Substitutions in a minibinder against a 3D domain-containing protein

The target is a 3D domain-containing protein from Eubacteriales.

Target sequence: MTQSRGAPEPHIERRVMRVTAYTNNDPGMDGRGITASGERTQEGRTIAAPSDIPFGTQIYIPARGTTYIVTDRGGAIVGDRLDLYMESRAEALHFGVQELEVWIREELYD

Starting minibinder: QTVEERFEKILSHFLEEDRPIVRKALEEAREKAEKNDKGEGAGIASVTVGDDSYTVTVYRDKNGETKVKRNRDDFPQ

The predicted pose of the binder on its target:
């Protein structure tokens, strides 16, 4: 049994969201690769979420088998919408727009 | 509630021996937030305590209040 440190326990919400993808080199981007939370963009980690989902929130996407950290925002990223960072523009375009089940975990502490 | 008070509340949930490394991560997130000129003025740092990893975040909410958040990186276990 792993000892739990830093209680309290997380709250998990499962819902379907519209997920798109973006790169640092999309039209309208400044190319710097710095997220709204001041972190360099990283594939496999960076996801942009609406402002009602706090920075630092973990989002698992079962269809991709990967957990992302909300570190970014976007003007169009509102409502039930997420924007997934990718390094390759070809992969981002191939990803397109997908309606995906996501698991959102946030600490209830704060 | 001050940033320092929010830090101490988060730290109180960690064993005393682990608090220095968690405090270092909180201070790193704070420094990044203070230097960040984008929207919410956010800063994020990561820290590992024993077998557990955490992401700590300092940011300003829509009312201008500074918030501090801690998430355990054990998802989706």
């Amino acid at each position: 049994m792993t000892q739990s440190r830093g209680a309290p326990e997380p709250h998990i919400e499962r819902r379907v969201m519209r997920v798109t993808a973006y790169t640092n080199n999309d039209p309208g981007m400044d190319g710097r690769g710095i997220t709204a939370s001041g972190e360099r963009t990283q594939e496999g980690r960076t996801i942009a979420a609406p402002s009602d989902i706090p920075f630092g929130t973990q989002i698992y996407i079962p269809a991709r088998g990967t957990t992302y950290i909300v570190t970014d925002r976007g003007g169009a990223i509102v409502g039930d919408r997420l924007d997934l960072y990718m390094e390759s523009r070809a992969e981002a375009l191939h990803f397109g727009v997908q309606e995906l089940e996501v698991w959102i975990r946030e600490e209830l502490y704060d | 509630q001050t940033v320092e008070e929010r830090f101490e509340k988060i730290l109180s949930h960690f064993l005393e021996e682990d608090r220095p490394i968690v405090r270092k991560a909180l201070e790193e997130a704070r420094e990044k937030a203070e230097k960040n000129d984008k929207g919410e003025g956010a800063g994020i740092a990561s820290v590992t305590v024993g077998d557990d990893s955490y992401t700590v975040t300092v940011y300003r909410d829509k009312n201008g209040e500074t918030k501090v958040k801690r998430n355990r990186d054990d998802f989706p276990q």

All structures and outcomes here are computed predictions, and none has been checked by experiment.

Problem. The starting minibinder is the first working design. Its loop residue Phe14 rests against target Gly6, while its Arg70 hydrogen-bonds to the Gly6 backbone and forms a salt bridge with target Glu107. How does F14N/R70I fare?

Solution. The mutant comes out behind in the prediction and is dropped. It cannot be placed reliably on the target, so its contacts are unknown. Isoleucine cannot form a salt bridge, which may matter, but either substitution could be responsible.

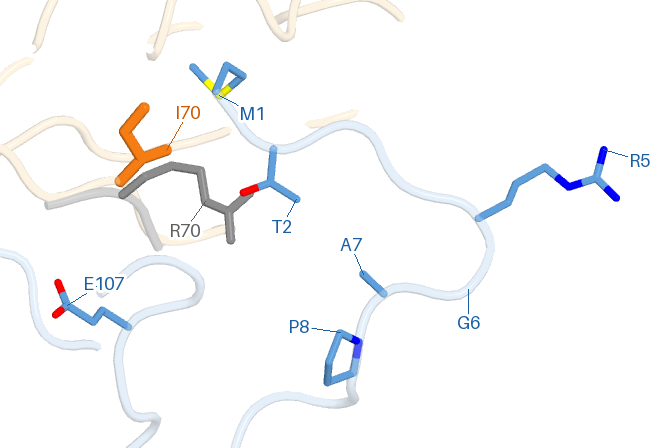
Binder substitution R70I near target Gly6 and Glu107, with the old side chain gray, the new one orange and target residues blue. Dashes in these pictures mark polar contacts in a single prediction; a bond that most other predictions lack is treated as absent in the text.

Problem. Binder His13, in the first helix, shares a backbone hydrogen bond with target Gly6 and touches Tyr109. Binder loop residue Arg72 hydrogen-bonds to target Ser4 and, through its backbone, to Gln58 and Arg105. What does H13M/R72I do?

Solution. Predicted affinity is about the same, and the working design stays. Met13 lies against target Ala7 and Tyr109, while Ile72 keeps only the backbone bond to Gln58. New packing may offset the lost hydrogen bonds.

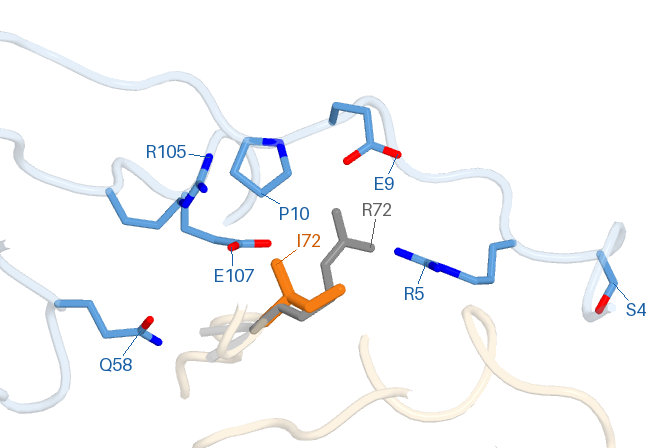
Binder substitution R72I, with target Ser4, Gln58 and Arg105.

Problem. Binder Val68, in the third strand, only grazes target Asp110. What is the effect of V68M?

Solution. The prediction is essentially level, so valine is retained. Met68 finds no lasting partner on the target, which suggests that its extra length adds little.

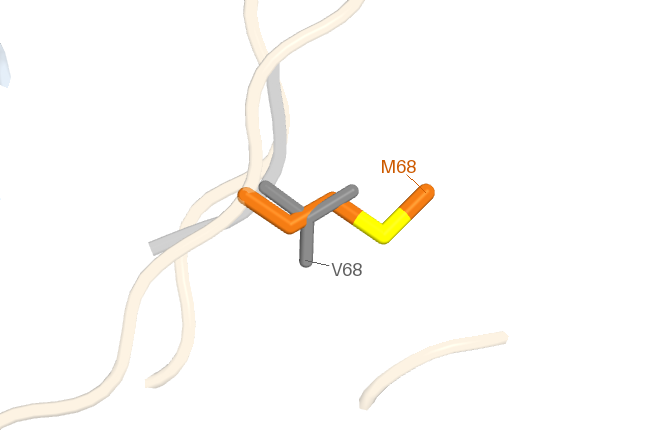
Binder substitution V68M, with no target residue near enough to draw.

Problem. Binder Phe14 touches target Gly6. How does F14H compare with the working design?

Solution. It is a comparable predicted binder and is not adopted. His14 hydrogen-bonds to target Tyr109, and binder Lys32 gains a salt bridge with target Glu39. Other contacts disappear, including that of binder His13 with Tyr109, so gains and losses may cancel.

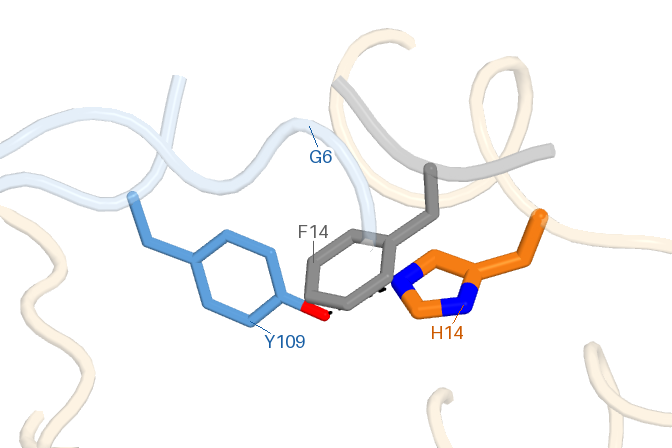
Binder substitution F14H beside target Gly6 and Tyr109.

Problem. Binder Ala42, in the first strand, sits against target Ser37 and Phe55. What happens with A42T?

Solution. Predicted affinity decreases, and alanine stays. No dependable bound arrangement emerges. A plausible reason is that branched, polar threonine fits poorly in a space suited to a methyl group.

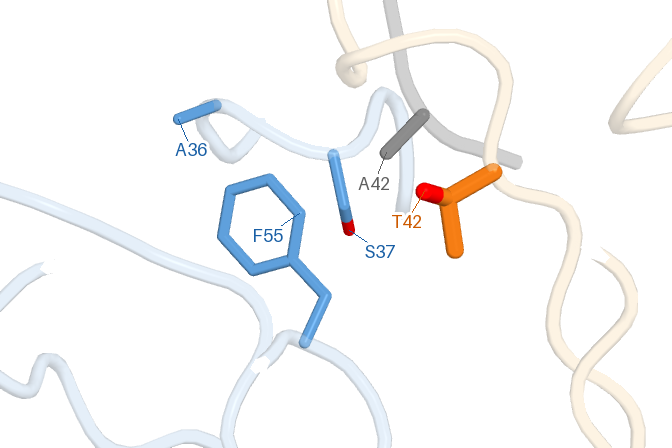
Binder substitution A42T, with target Ala36, Ser37 and Phe55.

Problem. Binder Tyr54, in the second strand, hydrogen-bonds to the backbone of target Arg5. What follows from Y54R?

Solution. The mutant is a far poorer predicted binder and is discarded. Its position on the target is uncertain. A positive charge near target Arg5 may be unfavorable, or the binder may need the aromatic ring to support its own fold.

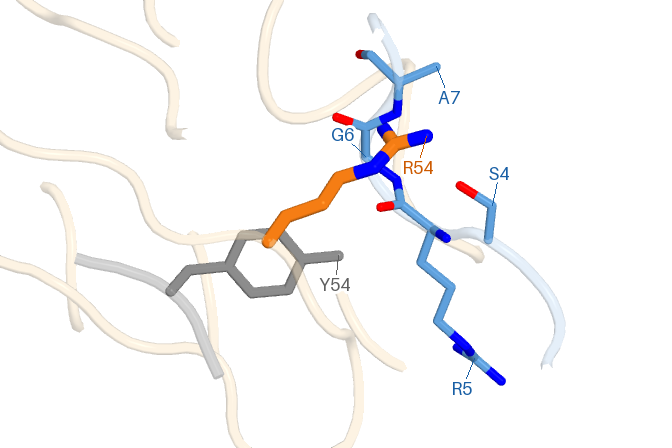
Binder substitution Y54R, overlaid on the working design's pose near target Ser4, Arg5 and Gly6.

Problem. Binder loop residue Asp73 hydrogen-bonds to target Gln58. Where does D73Y leave the design?

Solution. Predicted binding hardly changes, so Asp73 is kept. The tyrosine lies across target Gln58, Thr67 and Ile69, and binder Ser46 gains a hydrogen bond to target Arg45. The site seems to accept either a polar contact or ring packing, and touching more residues brings no evident advantage.

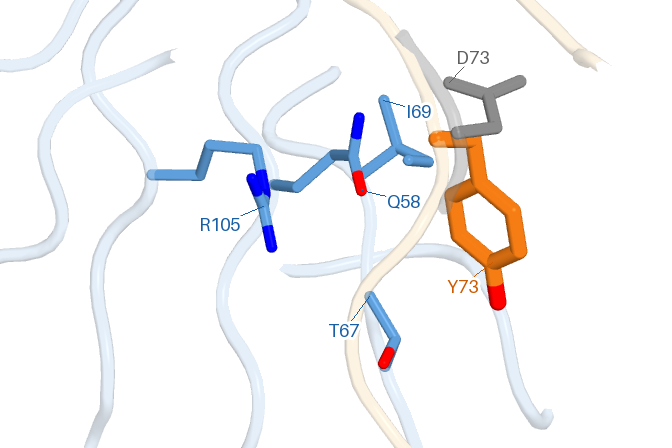
Binder substitution D73Y, with target Gln58, Thr67 and Ile69.

Problem. Binder Gly43, in the first strand, makes glancing contact with target Ser37. How does G43H fare?

Solution. This mutant is predicted to bind more weakly and is set aside. With no trustworthy model of its complex, one can only infer that the ring crowds its surroundings or that the strand needs glycine's flexibility.

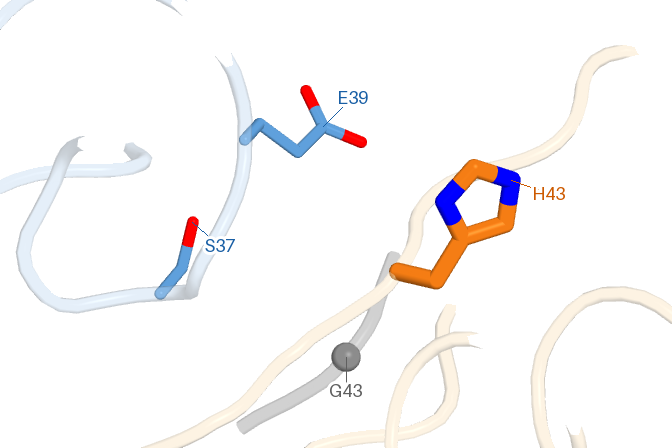
Binder substitution G43H near target Ser37 and Glu39.

Problem. Binder loop residue Leu15 brushes target Gln3 and Arg5. What does L15I change?

Solution. The two designs are roughly tied in the prediction, and leucine remains. Ile15 has no persistent target contact, but there is probably little to lose from so faint an interaction.

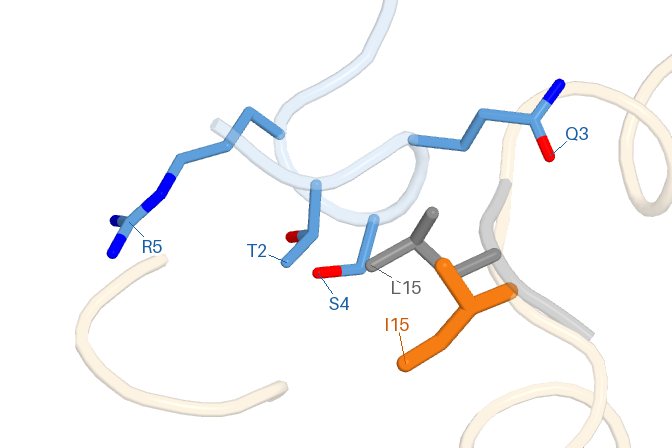
Binder substitution L15I, with target Thr2, Gln3, Ser4 and Arg5.

Problem. Binder Gly43 lies just within reach of target Ser37. What is the result of G43T?

Solution. The substitution is predicted to weaken binding, so glycine stays. Again the binder has no well-defined placement. Threonine and histidine differ greatly in shape, so their shared result suggests little room for a side chain, or a backbone that prefers glycine.

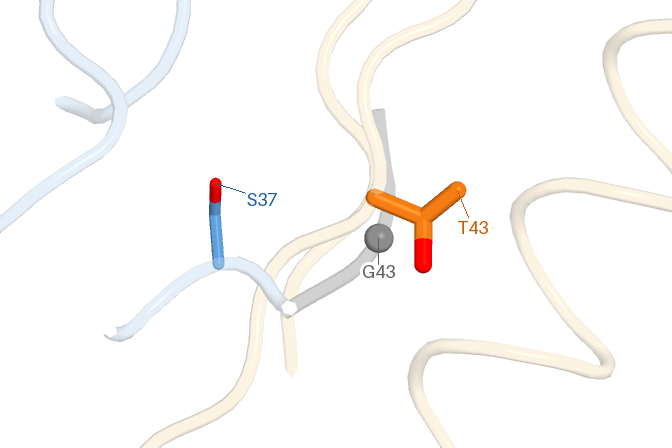
Binder substitution G43T, overlaid on the working design's pose beside target Ser37.

Problem. Binder Lys69, in the third strand, leans on target Pro54. How does K69S compare?

Solution. It comes out ahead in the prediction and becomes the working design. The binder shifts, and Ser69 hydrogen-bonds to target Glu107 while touching it and Tyr109. Binder Arg6 and Lys32 gain hydrogen bonds to the target backbone at Asp110 and Gly38, respectively, though some other contacts go. The short polar side chain may allow a seating that long lysine hinders.

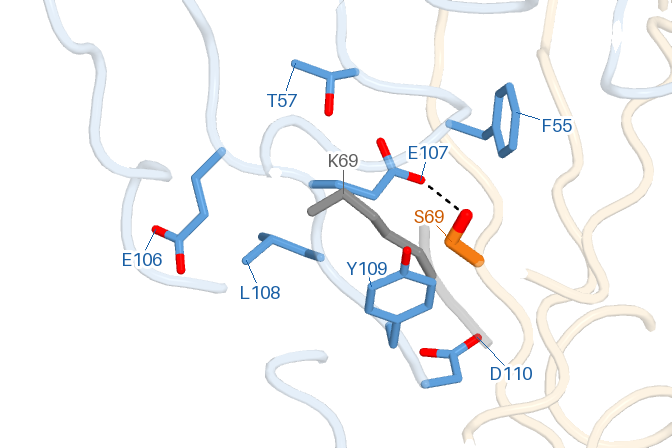
Binder substitution K69S, with target Phe55, Glu107 and Tyr109.

Problem. In this working design, binder Ile44 in the first strand touches target Ser37, Phe55 and Thr71, and shares a backbone hydrogen bond with Ser37. Binder Asn71 in the third strand hydrogen-bonds to target Glu107. What does I44L/N71L do?

Solution. Predicted affinity increases, and both substitutions are carried forward with K69S. The binder moves again. Its Leu44 now meets target Glu39, and its Leu71 nestles among target Pro10, Gln58, Glu106 and Glu107. Leucine can cover a proline ring and the carbon stretches of polar side chains, which may outweigh the lost hydrogen bonds. Neither substitution is tested alone, so the credit belongs to the pair.

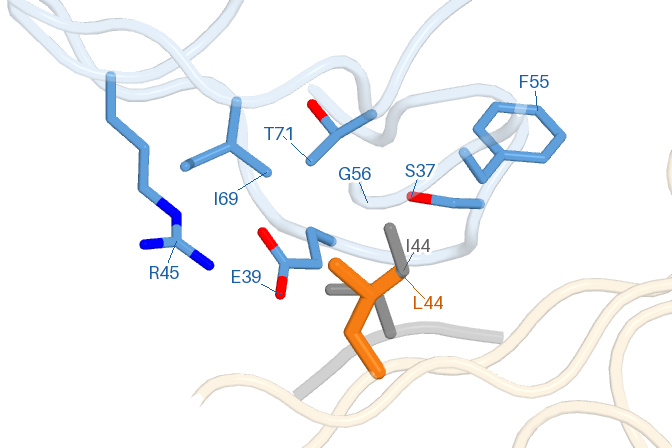
Binder substitution I44L, with target Ser37, Glu39, Phe55 and Thr71.

Problem. Binder loop residue Glu40 touches target Phe55 and forms a salt bridge with target Arg73. What happens with E40Y?

Solution. The mutant is predicted to bind more tightly and takes over as the working design. Tyr40 fits against target Ala36, Phe55 and Arg73. Binder Tyr59 also reaches Phe55, and binder Leu44 trades target Glu39 for Thr71. An aromatic ring can pack well with both phenylalanine and arginine, plausibly offering more than a salt bridge that competes with water.

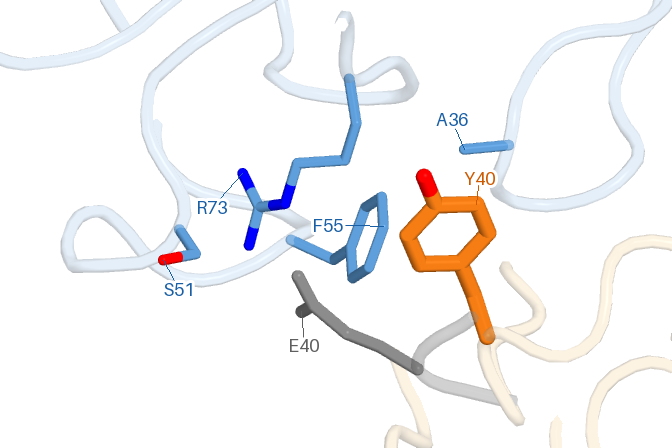
Binder substitution E40Y, with target Ala36, Phe55 and Arg73.

Problem. Binder loop residue Asp37 skims target Arg32, and binder Val56 in the second strand has no regular target contact. How does D37P/V56A fare?

Solution. It falls far behind in the prediction and is rejected. Neither new residue holds a contact with the target, yet the binder shifts. Its Lys38 loses a hydrogen bond to the backbone of target Ile34, and its Leu44 and Thr57 leave target Thr71 and Gly56, although packing around target Tyr109 grows. Proline may distort the loop, alanine may loosen the fold, or both.

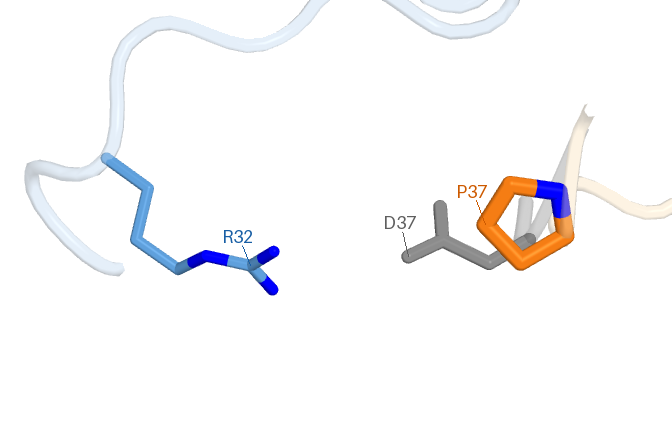
Binder substitution D37P near target Arg32.

Problem. Neither binder Leu26, in the second helix, nor binder Lys67, in the third strand, consistently touches the target. What is the effect of L26A/K67R?

Solution. Predicted affinity holds about steady, and the working design is unchanged. Arg67 forms a salt bridge with target Asp110, while Ala26 stays out of the interface. A bridge to the target's last residue, which is probably mobile, may be worth little, or a cost from L26A may hide its benefit.

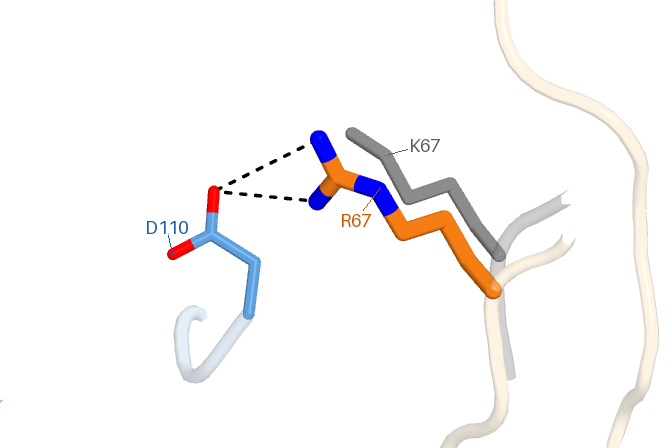
Binder substitution K67R beside target Asp110.

Problem. Binder Leu26 has no lasting target contact, and binder Asp37 lightly touches target Arg32. What comes of L26A/D37P?

Solution. Predicted affinity decreases sharply, and the mutant is not kept. No reliable complex is available to inspect. D37P is the likelier cause, since both mutants containing it fare badly while L26A is tolerated alongside K67R, but it is never tested alone. Proline restricts the backbone and could misplace neighboring binder residues Asn36 and Lys38.

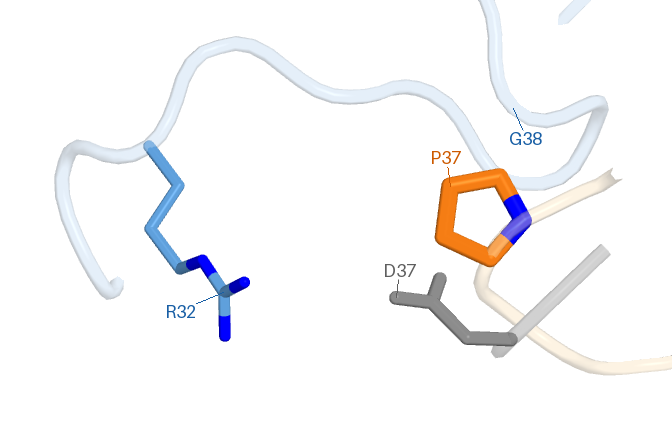
Binder substitution D37P, with target Arg32 and Gly38.

The best design overall carries E40Y/I44L/K69S/N71L. It is a far better predicted binder than the starting minibinder, and its interface is modelled with confidence.

Final sequence: QTVEERFEKILSHFLEEDRPIVRKALEEAREKAEKNDKGYGAGLASVTVGDDSYTVTVYRDKNGETKVSRLRDDFPQ

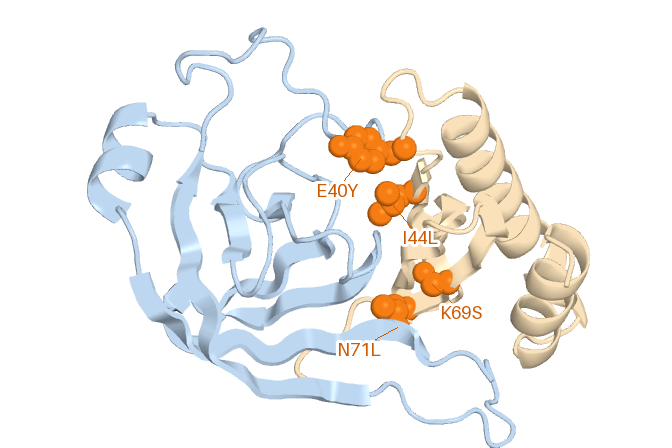
The whole final complex, with the target pale blue, the binder pale orange and the side chains that differ from the start as orange spheres.

The predictions favor a binder that covers two main patches. Around target Phe55, they favor an aromatic residue at binder position 40 and a small alanine at 42, supported by binder Thr57 and Tyr59. Nearby, binder Asn36 and Lys38 hydrogen-bond to the target backbone at Ala36 and Ile34.

On the target's strands, binder Leu71 supplies nonpolar packing against Gln58, Glu106 and Glu107, and is favored together with binder Leu44. Binder Arg70 and Arg72 contribute backbone hydrogen bonds, and binder Asp74 pairs with target Arg105. Binder Phe75 and Pro76 cover target Tyr60 and Trp103, though alternatives at positions 74 to 76 are untested. Serine is preferred to lysine at binder position 69, even though its direct contacts do not persist in the final model.

The predictions argue against larger side chains at binder Ala42 and Gly43, arginine in place of Tyr54, the F14N/R70I pair and, probably, proline at position 37.